Target, Peptidyl-prolyl cis-trans isomerase (possibly one domain of it): MSLELKAQKGDTVSVHYIGKFPGGKIFDTSMEKEAKSAGLYNAAREYRPLMVVLGTGKVIQGFDEALMGMKVNEEKEVVIPPEKAYGRSGTHPMAGKTLQFKLRVTNIKRP

Starting binder, a 77-residue minibinder: MLERVKKFFQKMDKYQYEKELLPGISAAFLYELFEDQLEEQKEELSDEELIELLVEFLKFFGFDVDFDEVYDFVFNQ

Modelled complex:
């Protein structure tokens, strides 16, 4: 019996992430320290957890699916194929790419 | 100069792109992609040629920009 919230459709989830290619090259992160280490730091950017409402179509499908069922402070690493990421083709810089995400949920807010 | 181009990319990272699926990509990574395209050039580009290439790059990735807008930011800022 668990009294902890598990993320579900409709929840607002706050999540830190590291997005990388299978070879380890990082293309984005929500964490300042990781951005600096990867050479991606942008002083104009506010580094904080990404806030998303699950199941609303605002996140790539694989990211949304990965967050379902996660608890606060849980970490998860996922591999997302292109069809569940930014598409097999198209104009997005990441189209056609298999992506890896390291995730850590920092908060869950249920309506 | 490329430093001003880099600053242009940094300002873009500050804005949430309304129709782009989250999570997005870091502006620094997008700049690296552009820089790689520049390294494929066999000859040095004029300032105007550089901005033309940058505008084409940005339009390819769905950004709504034009030459004068980008030129002014890079060279008149």
């Amino acid at each position: 019996m668990s009294l902890e919230l598990k993320a579900q459709k409709g929840d607002t989830v706050s999540v830190h992430y590291i997005g990388k290619f299978p070879g380890g090259k990082i293309f984005d992160t929500s964490m300042e320290k990781e951005a600096k280490s990867a050479g991606l730091y942008n002083a104009a950017r506010e580094y904080r957890p990404l806030m998303v409402v699950l199941g609303t179509g605002k996140v790539i499908q694989g990211f949304d699916e990965a967050l379902m069922g996660m608890k606060v402070n849980e970490e998860k690493e996922v591999v997302i194929p292109p069809e569940k990421a930014y598409g097999r083709s198209g104009t997005h810089p990441m189209a056609g790419k298999t992506l890896q995400f390291k995730l850590r949920v920092t908060n869950i807010k249920r309506p | 100069m490329l430093e001003r181009v880099k600053k242009f990319f940094q300002k873009m990272d500050k804005y949430q792109y309304e129709k782009e699926l989250l999570p997005g990509i870091s502006a620094a990574f997008l700049y690296e992609l552009f820089e790689d395209q520049l390294e494929e050039q066999k000859e040095e580009l004029s300032d105007e040629e550089l901005i033309e290439l940058l505008v084409e790059f940005l339009k390819f990735f769905g950004f709504d920009v034009d030459f004068d807008e980008v030129y002014d930011f890079v060279f008149n800022q």

Every structure and every verdict below is computed; no laboratory measurement of binding stands behind any of them.

## Design 1: Glu20Lys and Leu21Tyr

Both residues sit in the loop between the binder's first two helices. Glu20 has no steady contact with the target, while Leu21 lightly touches the target's Gly57, Lys58, Val59 and Tyr86. Would swapping the parent for the Glu20Lys, Leu21Tyr design improve the predicted hit against the target?

No, a predicted setback, and the parent stays. Neither new side chain settles into a reliable position, so there are no new contacts to read. Lys20 may add unwelcome positive charge near the target's Lys58, but the pair can't be separated here.

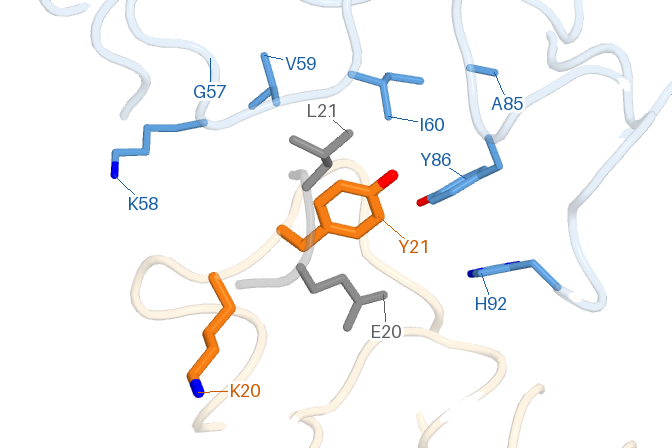
Close-up of Leu21Tyr and Glu20Lys with target residues Gly57, Lys58, Val59, Ile60, Ala85, Tyr86 and His92; the old side chains are gray, the new ones orange and the target's residues blue. Each close-up shows one of several predicted models, with close polar atoms joined by dashes; the text goes by what most predictions agree on, which may be fewer bonds.

## Design 2: Glu20Gln and Leu30Ile

Glu20 is still without a steady partner. Leu30, on the binder's second helix, rests against the target's Pro93. Good or bad for predicted binding: Glu20Gln with Leu30Ile?

Neither good nor bad, by prediction, so the parent stays. Gln20's side chain hydrogen-bonds to the backbone of the target's Met51 and lies against that residue, but Ile30 loses its hold on Pro93. Nearby, binder Gly24 gains backbone hydrogen bonds to the target's Tyr17 and Asp28, while binder Pro23 gives up its backbone hydrogen bond to Tyr86 and its packing on Phe101. The gains and losses probably offset each other.

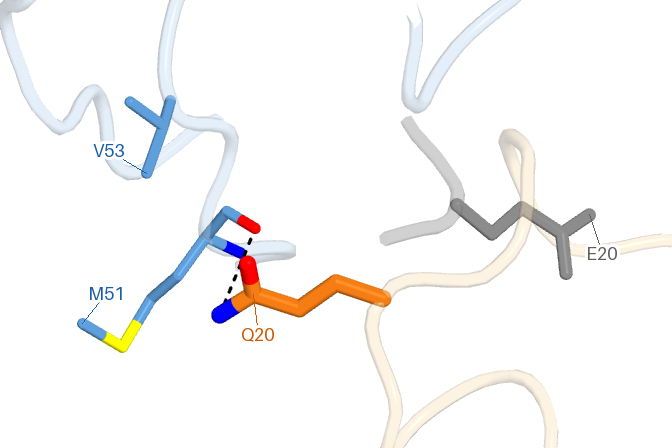
Close-up of Glu20Gln, with the old binder laid onto the new pose, and target residues Met51 and Val53.

## Design 3: Ala27Arg

Ala27 opens the binder's second helix and makes only slight contact with the target's Asn42. Suppose someone swapped in Ala27Arg. Would that be an upgrade for predicted binding?

No, a predicted downgrade; Ala27 is kept. The modelled complex gives Arg27 no dependable placement. Arginine is much larger than alanine and carries a charge, so it may simply be too bulky for this spot.

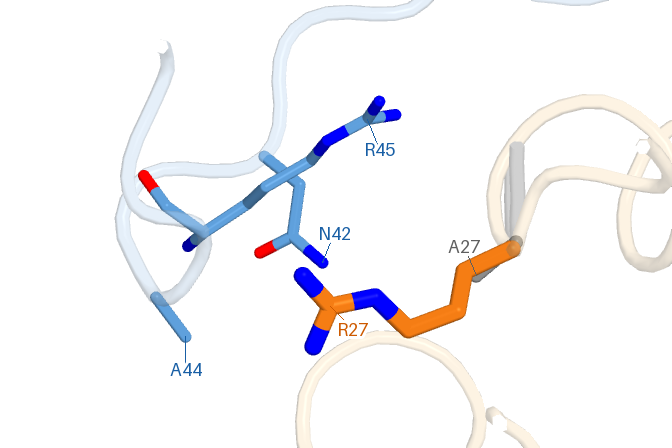
Close-up of Ala27Arg, with the variant laid onto the earlier design's pose, and target residues Asn42, Ala44 and Arg45.

## Design 4: Glu18Asp and Phe60Ala

Glu18, in the first loop, has no steady target contact. Phe60, on the binder's third helix, just grazes the target's Thr91. Is the Glu18Asp, Phe60Ala design a predicted improvement over the parent?

Yes, a predicted improvement, and both mutations carry forward. Asp18 lightly touches the target's Arg48. Ala60 packs against His92, and its backbone hydrogen-bonds there too. Binder Tyr17 also gains a backbone hydrogen bond to Arg48, though binder Leu22 loses its packing on Leu50 and Val59. The smaller alanine may let the third helix sit closer, but the two mutations arrived together and share the credit.

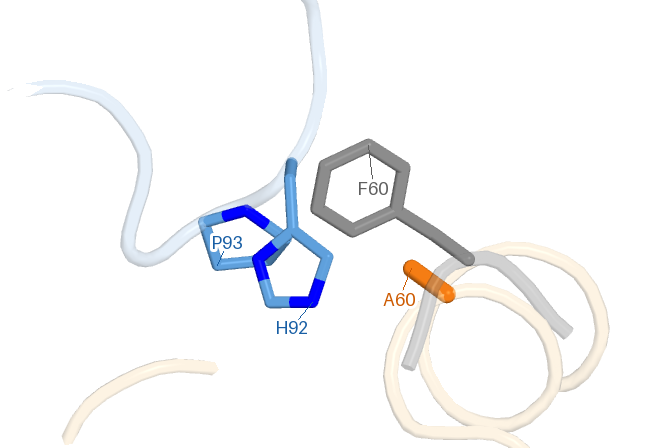
Close-up of Phe60Ala, with the old binder laid onto the new pose, and target residues His92 and Pro93.

## Design 5: Tyr17Glu and Ile25Pro

The binder's Tyr17 is busy: it hydrogen-bonds to the target's own Tyr17 and to Arg45, packs on Arg45, Arg48 and Leu50, and makes a backbone hydrogen bond to Arg48. Binder Ile25 packs on the target's Phe27, Tyr86 and Met94, with a backbone hydrogen bond to Asp28. Should we expect Tyr17Glu with Ile25Pro to leave predicted binding intact, or change it?

Change it, for the better, by prediction; both mutations join the parent. Glu17 forms a salt bridge with Arg48 and a backbone hydrogen bond to Lys58. Pro25 keeps only the packing on Met94. Elsewhere, binder Lys14 pairs backbone to backbone with the target's Glu46, and binder Gln16 hydrogen-bonds to Asp28. An acidic side chain plausibly suits the basic Arg48, though the effect of Pro25 isn't isolated.

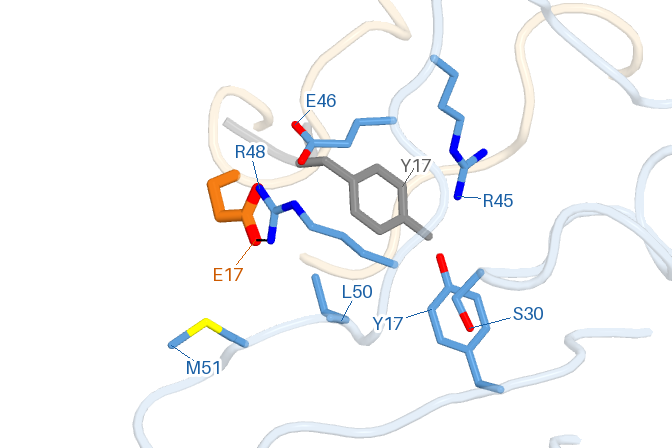
Close-up of Tyr17Glu with target residues Tyr17, Ser30, Arg45, Glu46, Arg48, Leu50 and Met51.

## Design 6: Pro25Trp and Phe61Leu

Pro25 now touches only the target's Met94. Phe61, on the third helix, packs on His92, Pro93 and Met94. Would swapping the parent for the Pro25Trp, Phe61Leu design improve the predicted hit?

No, it's a lateral change by prediction, and the parent stays. Trp25 spreads over the target's Phe27, Tyr86, His92 and Met94, while Leu61 keeps only Pro93. A large aromatic gains surface at one position as a smaller side chain gives it up at the other, which may be why the result is level.

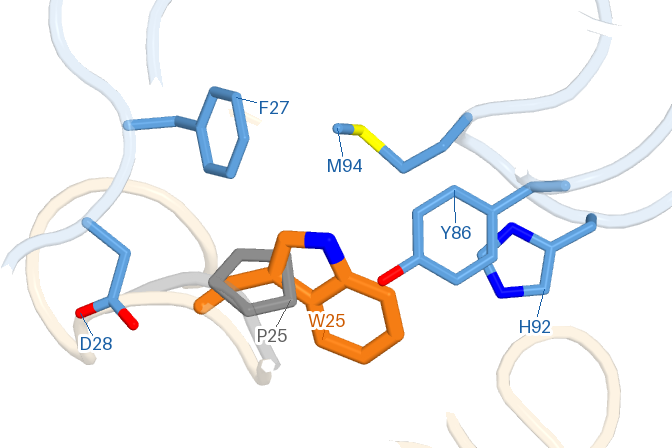
Close-up of Pro25Trp with target residues Phe27, Asp28, Tyr86, His92 and Met94.

## Design 7: Phe29Tyr and Leu33Lys

Both residues lie on the binder's second helix. Phe29 packs on the target's Phe21, Lys25, Phe27 and Met94; Leu33 brushes Pro93. Good or bad for predicted binding: Phe29Tyr with Leu33Lys?

Bad, and by a wide margin in the prediction. The parent is unchanged. Neither Tyr29 nor Lys33 finds a position that can be trusted. Together they bring a hydroxyl and a charge to a mostly nonpolar patch, a likely source of trouble, although the design doesn't show which one matters more.

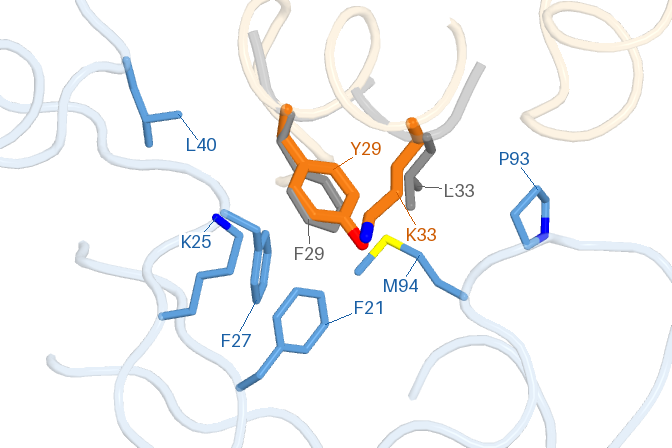
Close-up of Phe29Tyr and Leu33Lys with target residues Phe21, Lys25, Phe27, Leu40, Pro93 and Met94.

## Design 8: Ser26Arg and Ala60Met

Ser26, in the loop just before the second helix, is well connected. It pairs backbone to backbone with the target's Phe27, makes a backbone hydrogen bond to Asp28, hydrogen-bonds through its side chain to Asp28 and Arg45, and packs on Asp28 and Leu40. Ala60 packs on the target's Pro93. Suppose someone swapped in Ser26Arg and Ala60Met. Would that be an upgrade for predicted binding?

No, a large predicted downgrade, so Ser26 and Ala60 remain. The contacts of both new residues are lost to an uncertain pose. Each replacement is much bigger than the original, and crowding is a reasonable suspicion at either site.

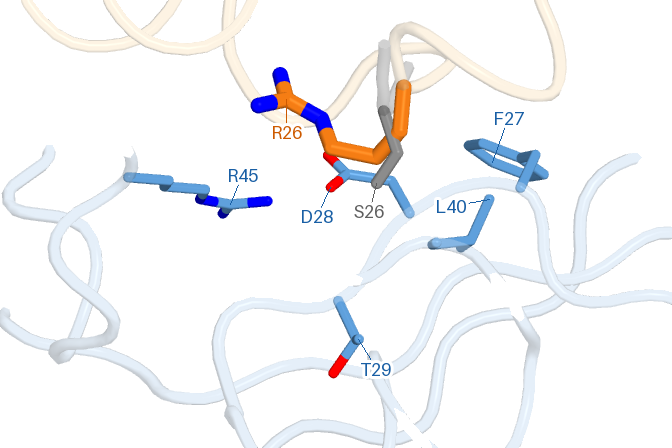
Close-up of Ser26Arg with target residues Phe27, Asp28, Thr29, Leu40 and Arg45.

## Design 9: Lys14Val

Lys14, on the binder's first helix, meets the target through a backbone-to-backbone hydrogen bond with Glu46. Is the Lys14Val design a predicted improvement over the parent?

No, it's on par in the prediction, and Lys14 stays. Val14 packs on the target's Ala44 instead of pairing with Glu46. Binder Asp13 gains a hydrogen bond to Asn42, while Gln16 loses one to the target's Tyr17 and Glu17 loses its backbone bond to Lys58. Since the lysine was contributing backbone rather than side chain, its replacement may cost little.

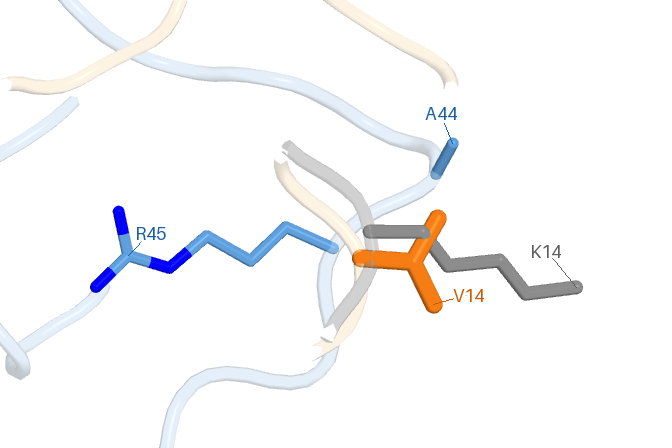
Close-up of Lys14Val with target residues Ala44 and Arg45.

## Design 10: Ser26Asp and Leu33Met

Ser26 still has its full set of bonds to the target's Phe27, Asp28 and Arg45, plus its packing on Asp28 and Leu40. Leu33 still only brushes Pro93. Should we expect Ser26Asp with Leu33Met to leave predicted binding intact, or change it?

Change it, much for the worse, by prediction; the parent holds. Asp26 keeps the backbone pairing with Phe27 and gains a salt bridge with Arg45, but it now sits near the target's Asp28, negative beside negative. Met33 packs on Pro93 and Met94. The likeliest culprit is that repulsion, which the salt bridge doesn't seem to repay.

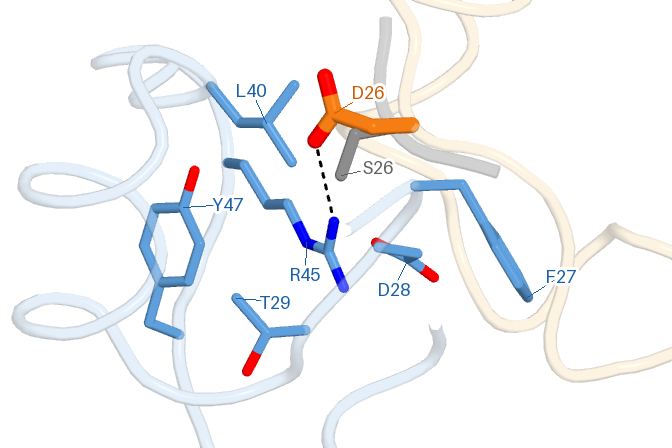
Close-up of Ser26Asp with target residues Phe27, Asp28, Thr29, Leu40, Arg45 and Tyr47.

## Design 11: Leu21Ile

In the current parent, Leu21 packs properly on the target's Val59, Ile60 and Tyr86. Would swapping the parent for the Leu21Ile design improve the predicted hit?

No, a predicted setback, and Leu21 stays. Ile21 only skims Lys58 and Val59. Binder Lys14 also loses its backbone pairing with Glu46, and Glu17 its backbone bond to Lys58. Isoleucine matches leucine in size and greasiness, so the difference probably lies in the shape of the side chain.

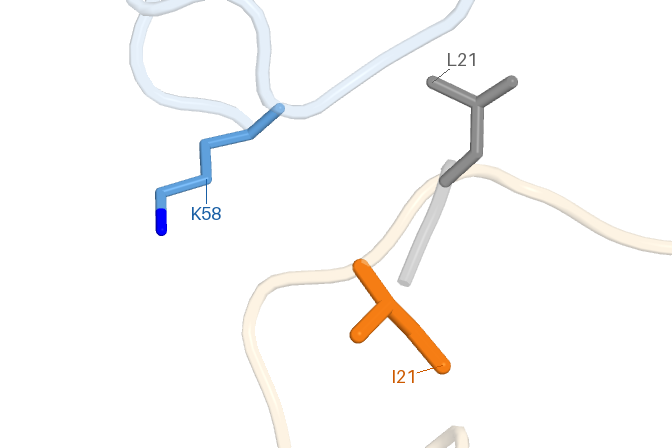
Close-up of Leu21Ile, with the old binder laid onto the new pose, and target residue Lys58.

## Design 12: Pro25Tyr and Ser26Leu

These are neighbors in the loop. Pro25 packs on the target's Met94; Ser26 holds Phe27, Asp28 and Arg45 through hydrogen bonds and packs on Asp28 and Leu40. Good or bad for predicted binding: Pro25Tyr with Ser26Leu?

Bad, again by a large predicted margin, so both originals remain. Neither newcomer has a position firm enough to describe. Leucine's side chain can't hydrogen-bond as serine's does, which may matter beside Asp28 and Arg45, but Tyr25 could be contributing too.

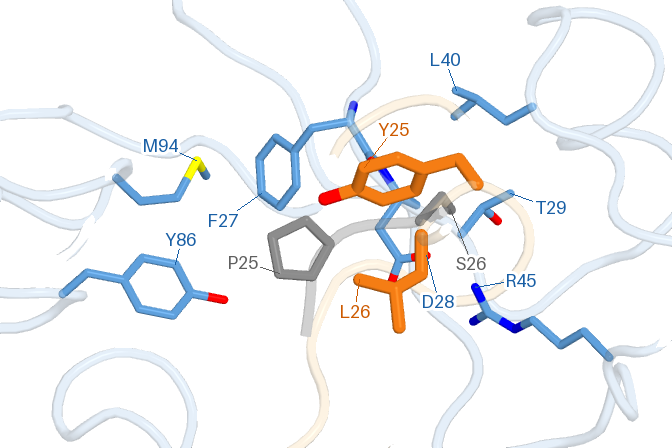
Close-up of Pro25Tyr and Ser26Leu, with the variant laid onto the earlier design's pose, and target residues Phe27, Asp28, Thr29, Leu40, Arg45, Tyr86 and Met94.

## Design 13: Asp13Ser

Asp13, on the binder's first helix, forms a salt bridge with the target's Arg45. Suppose someone swapped in Asp13Ser. Would that be an upgrade for predicted binding?

No, a predicted downgrade; Asp13 is retained. Ser13 hydrogen-bonds to the target's Asn42 but no longer pairs with Arg45. Binder Gln16 loses its contacts with Tyr17 and Arg45 as well. Giving up a negative charge opposite an arginine is the probable cost.

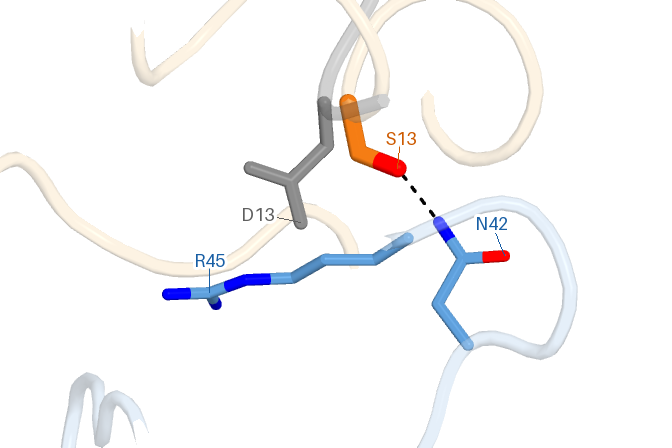
Close-up of Asp13Ser with target residues Asn42 and Arg45.

## Design 14: Glu32Phe and Ala60Met

Glu32, on the second helix, forms a salt bridge with the target's Lys25. Ala60, on the third, packs on Pro93. Is the Glu32Phe, Ala60Met design a predicted improvement over the parent?

No, it's a long step backward in the prediction, and the parent stands. The modelled pose is too unsure to show what Phe32 or Met60 touches. Phenylalanine can't replace the charge pairing with Lys25, a plausible part of the loss, though Met60 may share the blame.

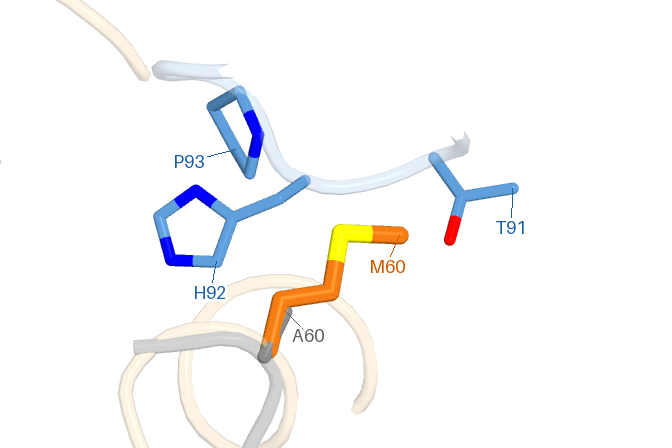
Close-up of Ala60Met with target residues Thr91, His92 and Pro93.

## Design 15: Phe29Thr

Phe29 packs on the target's Phe21, Lys25, Phe27 and Met94. Should we expect Phe29Thr to leave predicted binding intact, or change it?

Change it, for the better, by prediction, and Thr29 enters the parent. It still packs on Phe21 and Phe27, and its side chain adds a hydrogen bond to the backbone of Phe27. Binder Leu33 now packs on Met94, and Ala60 regains its backbone bond to His92. Against that, Ser26 loses its backbone bond to Asp28. A small side chain that is part greasy, part polar seems to suit this strand.

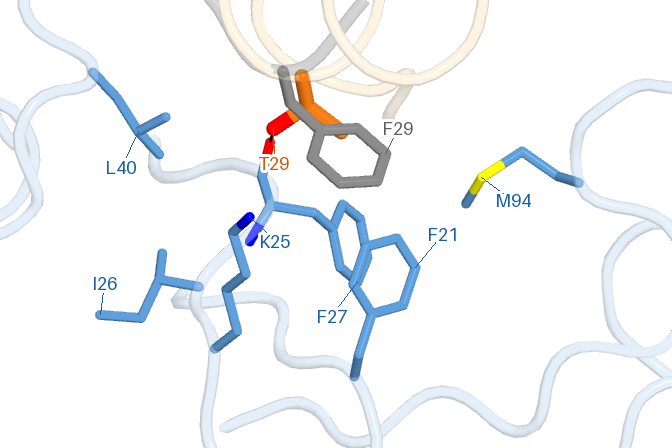
Close-up of Phe29Thr with target residues Phe21, Lys25, Ile26, Phe27, Leu40 and Met94.

## Design 16: Gln16Asp

Gln16, in the first loop, lightly touches the target's Arg45. Would swapping the parent for the Gln16Asp design improve the predicted hit?

No, a predicted setback, so Gln16 stays. Yet Asp16 forms a salt bridge with Arg45 and packs on Leu50, which looks like a gain on paper. The contacts don't explain this result.

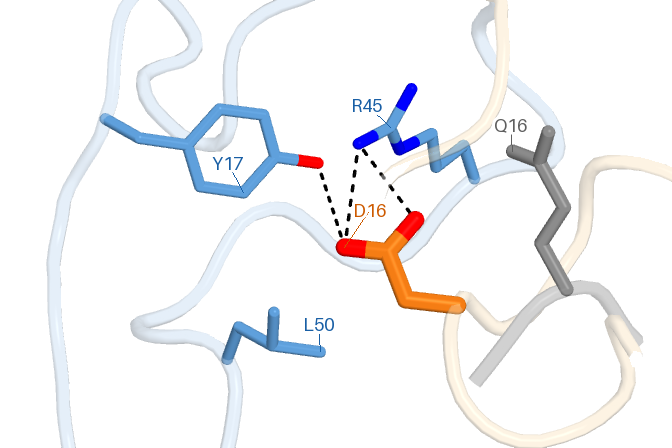
Close-up of Gln16Asp with target residues Tyr17, Arg45 and Leu50.

## Design 17: Ser26Lys

Ser26 pairs backbone to backbone with the target's Phe27, hydrogen-bonds through its side chain to Asp28 and Arg45, and packs on Asp28 and Leu40. Good or bad for predicted binding: Ser26Lys?

Bad, and heavily so in the prediction; Ser26 remains. Lys26 does form a salt bridge with Asp28, but the pairing with Phe27 disappears. So do the salt bridges from binder Asp13 to Arg45 and from Glu17 to Arg48. The long, charged lysine probably disturbs more than its single new bond returns.

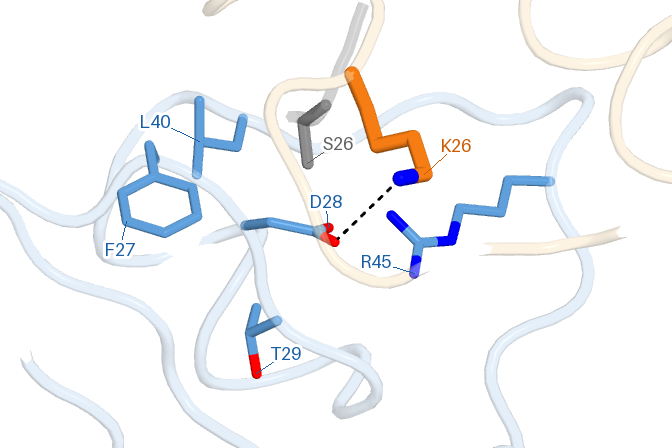
Close-up of Ser26Lys with target residues Phe27, Asp28, Thr29, Leu40 and Arg45.

## Design 18: Glu20Asn

Glu20, in the first loop, lightly touches the target's Lys58. Suppose someone swapped in Glu20Asn. Would that be an upgrade for predicted binding?

Yes, a predicted upgrade, and Asn20 is carried forward. It makes the same light contact with Lys58 as before, so the contacts offer no reason for the gain.

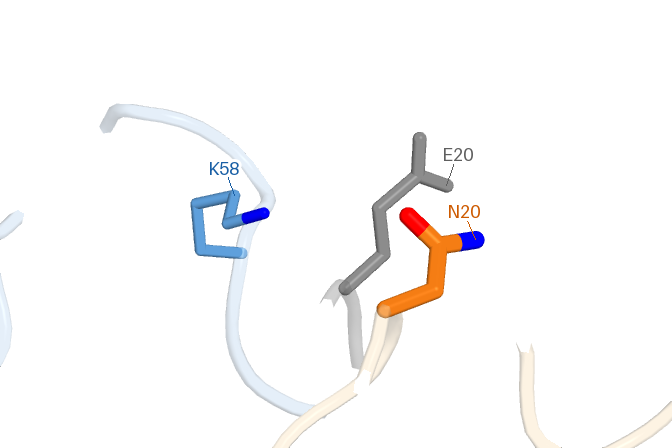
Close-up of Glu20Asn with target residue Lys58.

## The best design

This last design is the best overall, with a large predicted gain over the start. It carries Tyr17Glu, Glu18Asp, Glu20Asn, Ile25Pro, Phe29Thr and Phe60Ala.

Final binder: MLERVKKFFQKMDKYQEDKNLLPGPSAATLYELFEDQLEEQKEELSDEELIELLVEFLKAFGFDVDFDEVYDFVFNQ

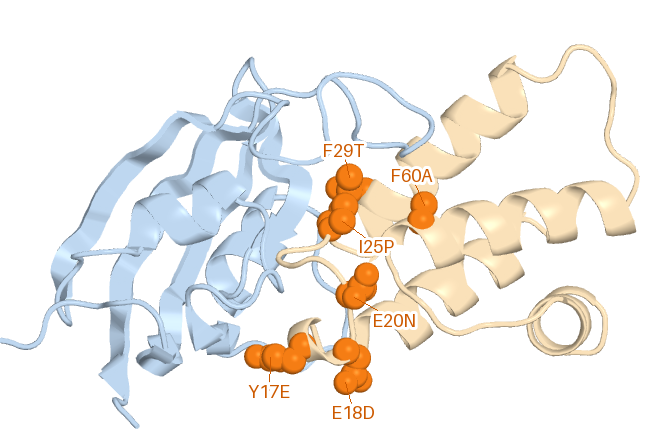
The whole final complex, with the target pale blue, the binder pale orange, and the side chains that differ from the start shown as orange spheres.

## What this target wants from a binder

The predictions favor a compact serine at position 26, bonded to the target's Phe27, Asp28 and Arg45. Arg, Asp, Leu and Lys all fared far worse there, though only Lys was tried alone.

They favor acids opposite the target's basic residues: Asp13 facing Arg45, Glu17 facing Arg48 and Glu32 facing Lys25. Only the Asp13 evidence comes from a mutation tested alone. Nor is any extra acid welcome, as Gln16Asp shows.

Leucine suits position 21, against Val59, Ile60 and Tyr86; even isoleucine is predicted to be worse. Threonine suits position 29, beside Phe21 and Phe27. Small residues look best at 27 and probably at 60, where methionine appeared in two poor designs, each time with a partner. Asparagine is favored at 20 for reasons the contacts don't reveal, while positions 14 and perhaps 25 seem more forgiving.

Above all, avoid bulk or a misplaced charge around Ser26, and don't count on one new salt bridge to pay for a disturbed network.